# Substitutions in a nanobody against bacterial 7,8-dihydroneopterin aldolase

The target was bacterial 7,8-dihydroneopterin aldolase.

Target sequence: MTDRLLLDDVRFYGQHGVTPAEREVGAWYSVDAELGIDLSAACVSDDLAATIDYHRVAQRIVEIGTGPPVNLIERLAGMIAESLLREFPARDVRVRVRKLTPPLGFIGTPGVELMRTR

Starting nanobody, numbered sequentially along the chain: QVQLVESGGGLVQAGGSLRLSCAASGNIRNILTRGWYRQTPGSQRELVATIHYYRFLPAGNTNYVDSVKGRFTISGDNAKNTVYLQMSSLKPEDTAVYYCNLIQPDPTTLDVTHYWGQGTQVTVSS

The two are predicted to dock like this:
């Protein structure tokens, strides 16, 4: 099965990081998500019940991203991937989290990408 | 140009309650995150509580430092750039200067502007 639901560039401001100073400053984050699901029925029926509601996926990503701070973007990506697999009828997910920084940093957009299967 | 005014601090006995208020002067747009921090002399400023607003989240998403969970409640009036902290079951270790923080992040430029109040003293006697 190769069908995927895509959400790109879901953004939230979060106060994640290892140090108190880093957490106080905060940053924008961008999340891309791909959810593996058979879309054949939805392509014909035009029925929301035959697919995953991407508004709910985006909402869930933002809820997690604006929840309790974590130290690492790896942890954030893991929490998002785990929740999307558990809460939506996807066979697999691919989650990429990027920490967006203003142009003055040493690194433009550090990020992690995780893949998880049911 | 934007000024934050905290109020509601003071002296209270252990077990008591206080309500802190913070209001922004002027009309600032796109305030997504509001919070309260506290600081004791000689220590780094500590996050106490935050509330995050996003247009497709019907209510603000709240976070608290573990030491205040169940005792403090952050709230705000999204339309008025205000934030409140209801403090209950106060302990002597809650004694600190409390600072209001409003955060105006811009998703296009990635700039994040912080607005800070001058602080209000909370003193909890044993």
């Amino acid at each position: 099965m190769t069908d995927r639901l895509l959400l790109d560039d879901v953004r939230f401001y979060g106060q994640h990081g290892v140090t108190p100073a880093e957490r106080e400053v905060g940053a924008w984050y961008s999340v891309d998500a791909e959810l593996g699901i058979d879309l054949s029925a939805a392509c014909v029926s035009d029925d929301l019940a035959a697919t995953i509601d991407y508004h709910r996926v985006a909402q869930r990503i933002v809820e997690i991203g604006t929840g309790p701070p974590v130290n690492l973007i790896e942890r954030l990506a893991g929490m998002i991937a785990e929740s999307l697999l558990r809460e939506f009828p996807a066979r697999d997910v691919r989650v990429r989290v990027r920490k967006l920084t203003p142009p003055l940093g040493f690194i433009g957009t550090p990020g992690v990408e995780l893949m998880r299967t049911r | 140009q934007v000024q934050l005014v905290e109020s509601g601090g003071g002296l209270v006995q252990a077990g008591g309650s206080l309500r802190l208020s913070c209001a922004a002067s002027g009309n600032i747009r796109n305030i997504l995150t509001r919070g309260w921090y506290r600081q004791t002399p000689g220590s780094q400023r500590e996050l106490v509580a935050t509330i995050h607003y996003y247009r497709f989240l019907p209510a603000g998403n709240t976070n608290y430092v573990d030491s205040v969970k169940g005792r403090f409640t952050i709230s705000g009036d999204n339309a008025k750039n205000t934030v409140y902290l209801q403090m209950s079951s106060l302990k002597p270790e809650d004694t600190a200067v409390y600072y209001c923080n409003l955060i105006q992040p811009d998703p296009t430029t990635l700039d994040v502007t912080h607005y800070w109040g001058q602080g209000t003293q909370v003193t909890v006697s044993s």

All structures and binding effects described here were computed, not measured.

## 1. Positions 33 and 114

The first mutant changed threonine 33 to isoleucine in CDR1 and histidine 114 to tyrosine in CDR3. Thr33 had grazed target Tyr13 and Gln15, while His114 lay against target Val25 and hydrogen-bonded to its backbone.

The mutant ranked higher and became the working design. Ile33 packed against target Tyr13, and Tyr114 hydrogen-bonded to that residue while keeping both Val25 contacts. Fuller engagement of Tyr13 may have helped, through either substitution.

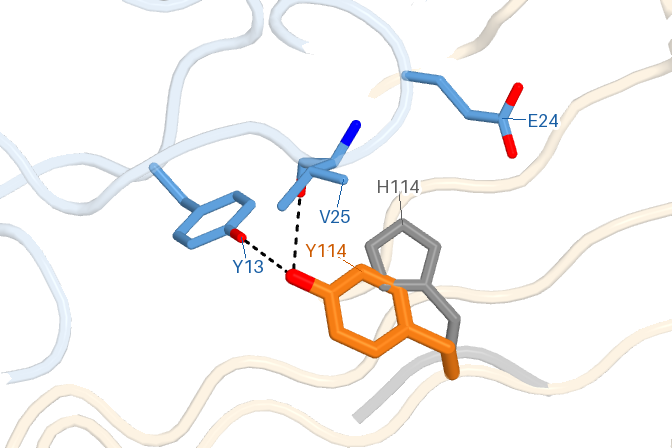
Histidine 114 to tyrosine, with the old side chain gray, the new one orange and target Tyr13, Glu24 and Val25 blue. In every panel, a dashed line is a polar contact in that particular model; the discussion ignores those that don't recur across predictions.

## 2. Positions 103 and 105

Two CDR3 substitutions followed: isoleucine 103 to arginine and proline 105 to tryptophan. Ile103 had lightly touched target Tyr13, Gln15, Glu24 and Val25, and Pro105 rested on target Tyr13 and Trp28.

Predicted affinity fell, and neither was kept. Arg103 hydrogen-bonded to the target backbone at Glu24 and Val25, but Trp105 contacted only Trp28, which binder Pro107 now missed. The bulkier residues may have displaced the loop.

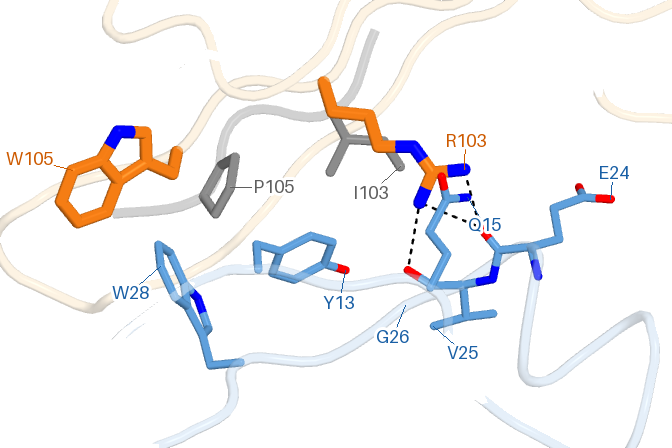
Isoleucine 103 to arginine and proline 105 to tryptophan, with target Tyr13, Glu24, Val25 and Trp28.

## 3. Positions 107 and 114

This mutant combined proline 107 to glutamate with tyrosine 114 to histidine. Pro107 had leaned on target Trp28, and Tyr114 engaged target Tyr13 and Val25.

The ranking hardly moved, so the working design stayed. Glu107 still reached Trp28, and His114 held Val25, suggesting that the lost hydrogen bond to Tyr13 mattered little.

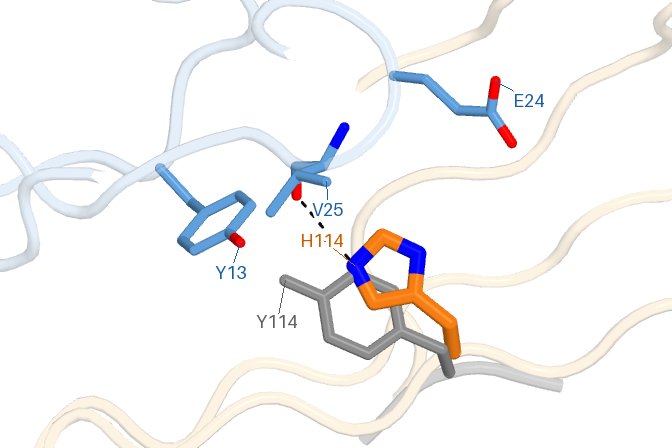
Tyrosine 114 to histidine, with target Tyr13, Glu24 and Val25.

## 4. Positions 56 and 105

Phenylalanine 56 to aspartate, in CDR2, accompanied proline 105 to leucine. Phe56 had covered Gln59 and Val62 on a target helix, while Pro105 met target Tyr13 and Trp28.

The mutant came out far behind in the prediction and was dropped. It could not be placed reliably on the target. Putting a charge beside nonpolar Val62 and removing a loop-stiffening proline were both plausible causes.

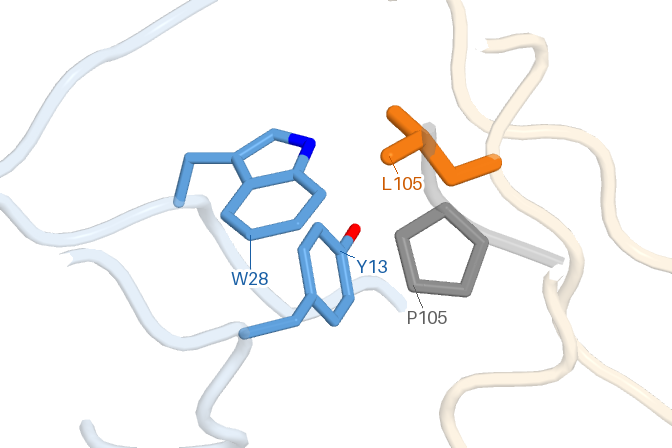
Proline 105 to leucine, laid onto the earlier pose beside target Tyr13 and Trp28.

## 5. Position 106

The sole substitution was aspartate 106 to valine, at a CDR3 residue that only brushed target Trp28.

Predicted affinity fell sharply, and the aspartate was retained. No dependable pose emerged, and so faint a contact could not explain the loss. Aspartate often stabilizes turns, so it may have shaped the loop between its two neighboring prolines.

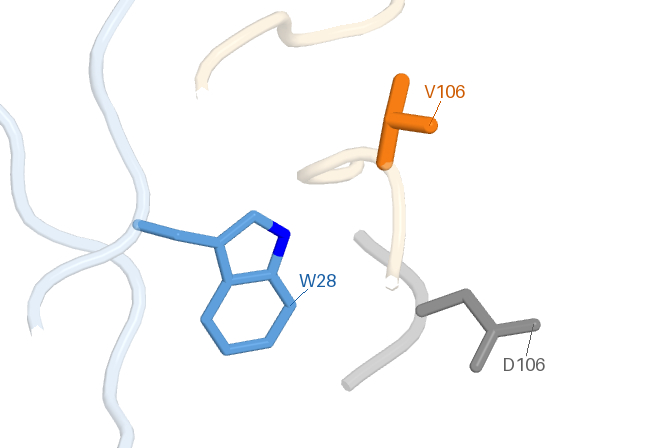
Aspartate 106 to valine, laid onto the earlier pose beside target Trp28.

## 6. Position 54

Next came tyrosine 54 to histidine in CDR2. The tyrosine had touched target Phe12, Val62 and Thr66 and hydrogen-bonded to the backbone of target Tyr13.

Predicted to bind better, this mutant became the working design. His54 kept Phe12 and Val62 but bonded to the backbone of target Arg11, while binder Ile33 and His52 gained contact with target Gln15. The smaller ring probably fitted better between the target's strand and helix.

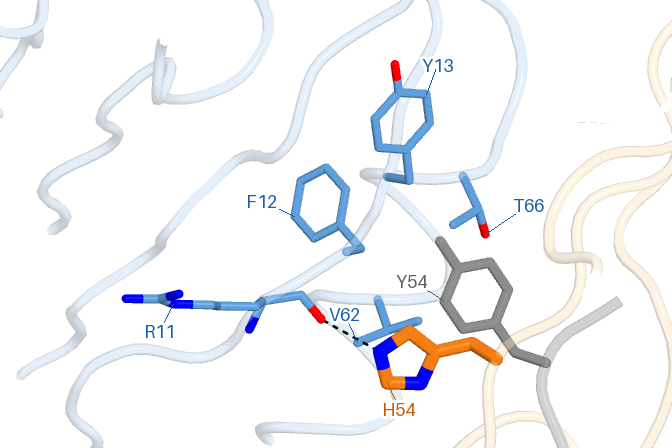
Tyrosine 54 to histidine, with target Arg11, Phe12, Tyr13, Val62 and Thr66.

## 7. Positions 33 and 114

Isoleucine 33 to valine was paired with tyrosine 114 to asparagine. Ile33 had sat against target Tyr13 and Gln15, and Tyr114 bonded to target Tyr13 and Val25.

The mutant ranked about level and was not adopted. Both new side chains made only glancing contact. A new hydrogen bond from binder His52 to target Gln15 may have compensated.

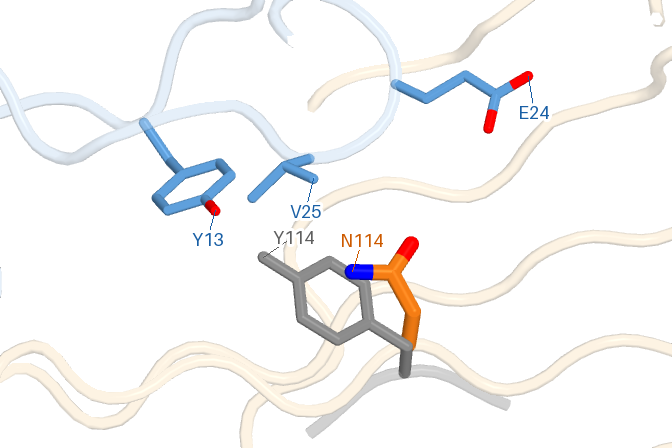
Tyrosine 114 to asparagine, with target Tyr13, Glu24 and Val25.

## 8. Positions 54 and 110

Here the substitutions were histidine 54 to tyrosine and, in CDR3, leucine 110 to glutamate. His54 had engaged target Arg11, Phe12 and Val62, while Leu110 touched target Trp28 and Leu100.

The pair ranked lower and was discarded. Tyr54 lacked the Arg11 backbone bond, and Glu110 found no lasting partner. Reversing mutant 6 could have sufficed, leaving the glutamate's effect uncertain.

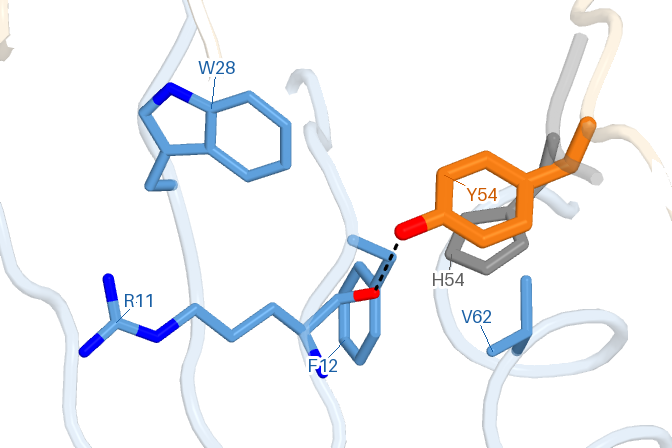
Histidine 54 to tyrosine, with target Arg11, Phe12, Trp28 and Val62.

## 9. Positions 106 and 114

This mutant changed aspartate 106 to methionine and tyrosine 114 to valine. Asp106 had skimmed target Trp28, and Tyr114 bonded to target Tyr13 and Val25.

It ranked far worse and was set aside. Met106 made no stable contact, and Val114 touched Val25 without either hydrogen bond. Given mutant 5, losing Asp106 was the likelier cause, though Val114 may have contributed.

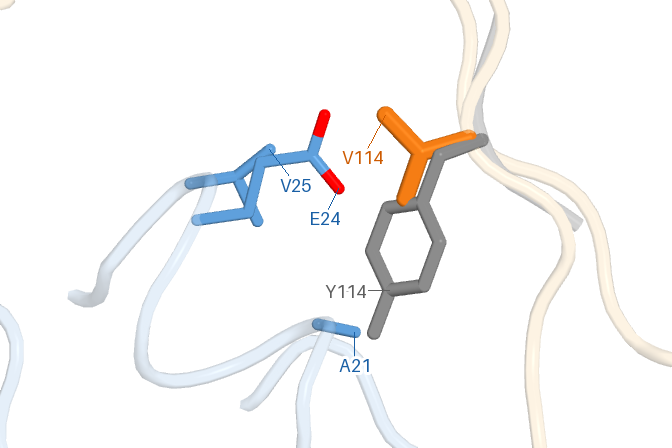
Tyrosine 114 to valine, with the old binder laid onto the new pose near target Ala21, Glu24 and Val25.

## 10. Positions 56 and 105

Phenylalanine 56 to threonine came with proline 105 to aspartate. Phe56 had lain along target Ala58, Gln59 and Val62, and Pro105 against target Tyr13 and Trp28.

Predicted affinity fell steeply, leaving the working design in place. The nanobody adopted a different pose, with Thr56 at target Leu100, Gly108 and Thr109 and Asp105 bonded to the backbone of target Gly105. The polar replacements apparently could not sustain the original arrangement.

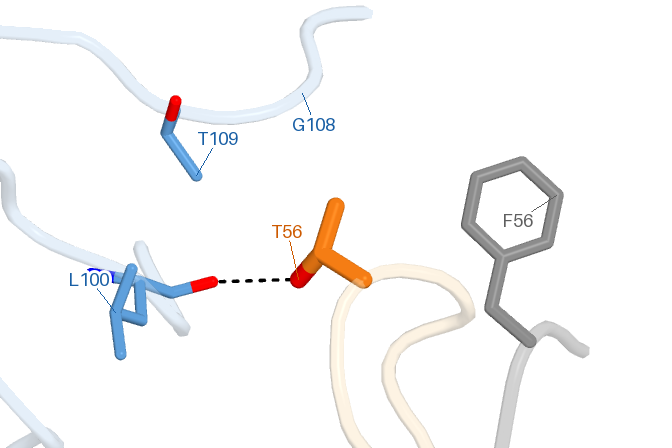
Phenylalanine 56 to threonine, with the old binder laid onto the new pose near target Leu100, Gly108 and Thr109.

## 11. Positions 57 and 114

Leucine 57 to isoleucine, in CDR2, was combined with tyrosine 114 to tryptophan. Leu57 had contacted target Val62 and Glu63, while Tyr114 bridged target Tyr13 and Val25.

The mutant was predicted to bind worse and was not kept. Ile57 preserved the helix contacts, but Trp114 moved to target Glu24, which binder Tyr37 no longer packed against. The large indole may have crowded this area, although its effect was not isolated.

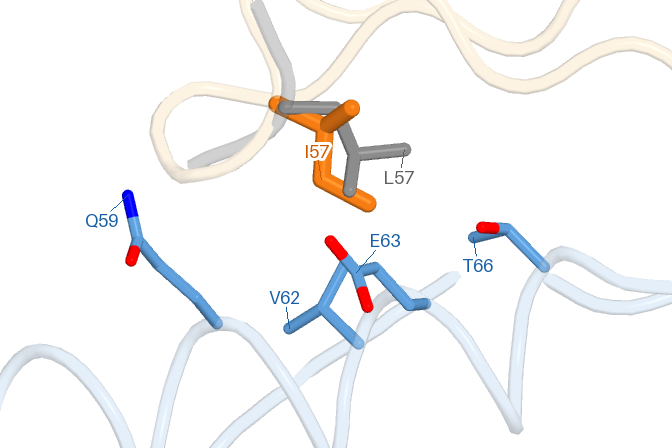
Leucine 57 to isoleucine, with target Gln59, Val62, Glu63 and Thr66.

## 12. Positions 54 and 57

Both substitutions lay in CDR2: histidine 54 to tyrosine and leucine 57 to phenylalanine. His54 had met target Arg11, Phe12 and Val62, and Leu57 target Val62 and Glu63.

This combination came out behind in the prediction and was dropped. Phe57 kept the same partners, while Tyr54 bonded to the backbone of target Tyr13 instead of Arg11. The result again fitted a preference for histidine at 54.

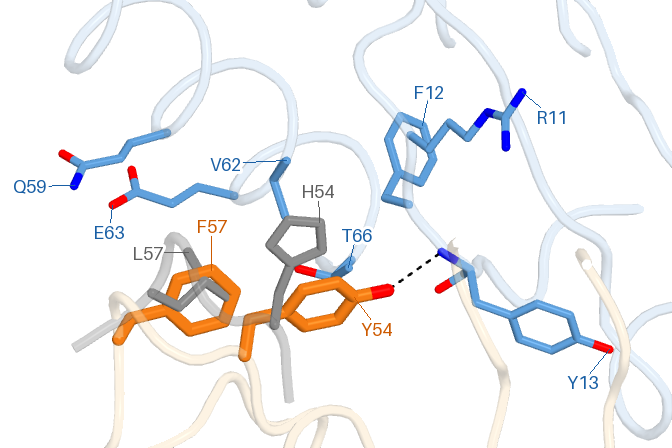
Histidine 54 to tyrosine and leucine 57 to phenylalanine, with target Arg11, Phe12, Tyr13, Val62 and Glu63.

## 13. Positions 56 and 110

The next mutant changed phenylalanine 56 to tyrosine and leucine 110 to tyrosine. Phe56 had covered target Ala58, Gln59 and Val62, and Leu110 target Trp28 and Leu100.

Predicted affinity was essentially unchanged, and the working design stood. Tyr56 retained Ala58 and Gln59, suggesting that either aromatic ring suited the helix. Tyr110 touched target Trp28 and Pro102 and bonded to target Arg11, gains perhaps offset by lost contacts with target Tyr13 elsewhere.

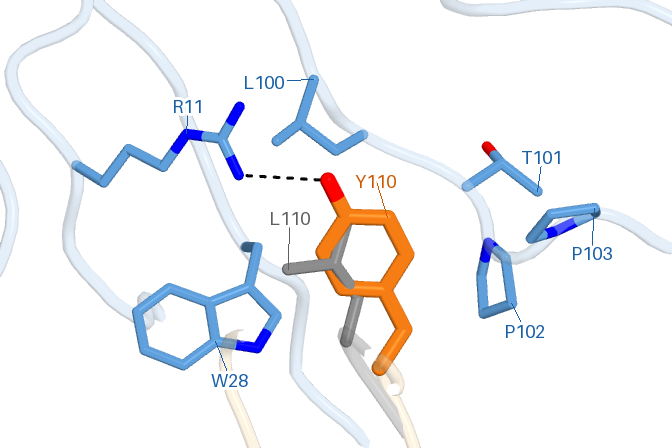
Leucine 110 to tyrosine, with target Arg11, Trp28, Leu100 and Pro102.

## 14. Position 114

Tyrosine 114 to histidine was now tested alone. The tyrosine had hydrogen-bonded to target Tyr13 and the backbone of target Val25.

The two designs ranked about equally, so Tyr114 stayed. His114 kept the Val25 contacts but not the Tyr13 bond, which thus appeared dispensable. This pointed indirectly to Ile33 as the source of the gain in mutant 1.

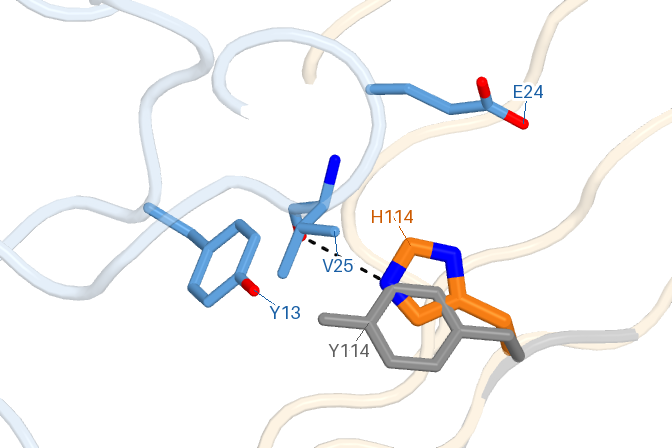
Tyrosine 114 to histidine, beside target Tyr13, Glu24 and Val25.

## 15. Positions 56 and 105

Phenylalanine 56 to serine was joined by proline 105 to glutamine. Phe56 had rested on target Ala58, Gln59 and Val62, and Pro105 on target Tyr13 and Trp28.

The mutant ranked far lower and was discarded. Its position on the target was uncertain. As in mutants 4 and 10, the cause could have been lost aromatic packing, a looser CDR3, or both.

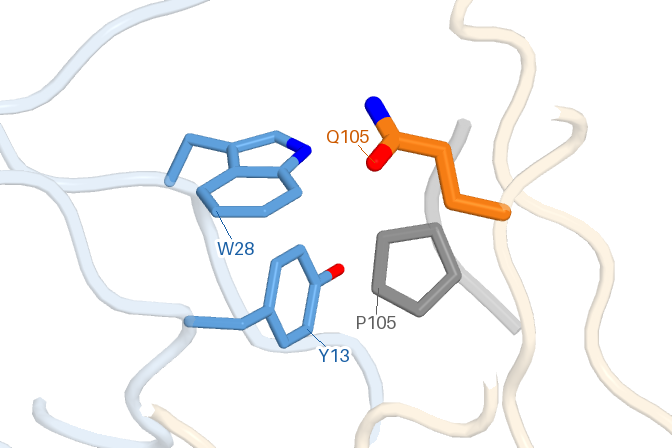
Proline 105 to glutamine, laid onto the earlier pose beside target Tyr13 and Trp28.

## 16. Positions 110 and 114

Leucine 110 to glycine accompanied tyrosine 114 to histidine. Leu110 had touched target Trp28 and Leu100, and Tyr114 target Tyr13 and Val25.

Predicted affinity rose, making this the working design. His114 held Val25, Gly110 had no persistent contact, and binder Pro105 left target Tyr13 and Trp28. Meanwhile, binder Leu32 packed against Tyr13, and binder Tyr37 and His52 bonded to target Gln15 and the Tyr13 backbone, respectively. Since His114 alone had been neutral, glycine probably made the difference, perhaps by letting CDR3 relax so that other residues could settle closer.

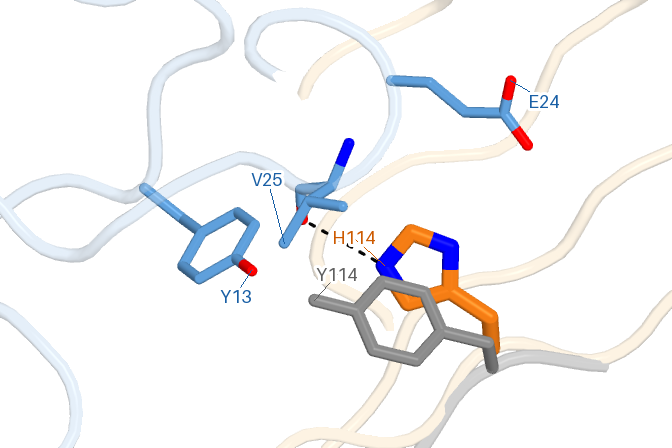
Tyrosine 114 to histidine, near target Tyr13, Glu24 and Val25.

## 17. Positions 33 and 54

This mutant changed isoleucine 33 to asparagine and histidine 54 to isoleucine. Ile33 had contacted target Tyr13 and Gln15, and His54 target Arg11, Phe12 and Val62.

It was predicted to bind far worse and was rejected. Asn33 merely grazed Gln15, and Ile54 retained only Val62. Both substitutions removed contacts with the target strand from Arg11 to Tyr13, a likely reason for the loss.

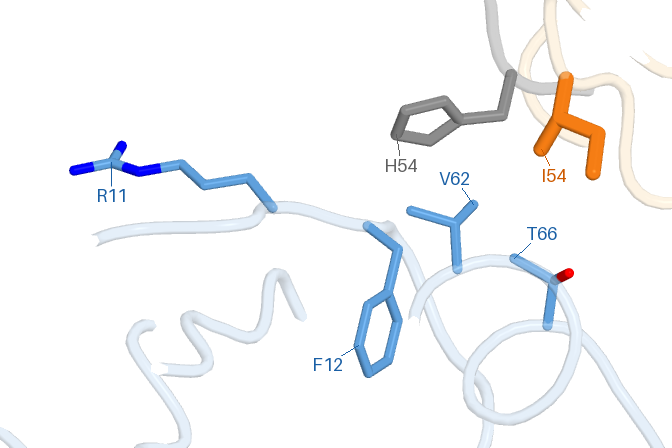
Histidine 54 to isoleucine, with target Arg11, Phe12, Val62 and Thr66.

## The resulting design

Mutant 16 was the best overall and ranked far above the start. It carried threonine 33 to isoleucine, tyrosine 54 to histidine and leucine 110 to glycine, with position 114 back at its original histidine.

Final sequence: QVQLVESGGGLVQAGGSLRLSCAASGNIRNILIRGWYRQTPGSQRELVATIHYHRFLPAGNTNYVDSVKGRFTISGDNAKNTVYLQMSSLKPEDTAVYYCNLIQPDPTTGDVTHYWGQGTQVTVSS

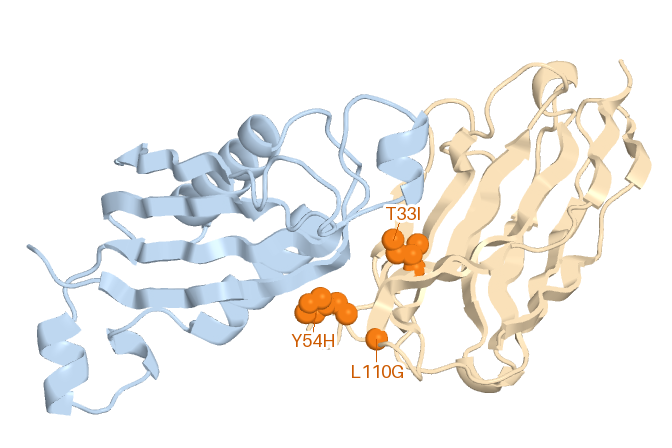
The final complex, with the target pale blue, the binder pale orange and side chains differing from the start as orange spheres.

## What the target asked of a binder

The predictions favored close contact with the target from Arg11 to Gln15. Binder position 54 did best as histidine, which combined packing with a backbone hydrogen bond, and position 33 suited a branched nonpolar residue. Along the target helix, the better designs had an aromatic ring at binder position 56 and leucine at 57.

Framework residues, never varied, completed the confidently modelled interface. Binder Arg45 formed a salt bridge with target Glu24, Tyr37 and Trp116 packed around that glutamate, and binder Asn61 and Asn63 hydrogen-bonded around the end of the helix.

In CDR3, the predictions favored Asp106 and Gly110 despite their scant contacts, probably for loop shape, and accepted histidine or tyrosine at 114 against target Val25. They argued against hydrophobic replacements for Asp106 and against replacing Phe56 and Pro105 together. Also disfavored were the bulky pair at 103 and 105 and the joint loss of Ile33 and His54.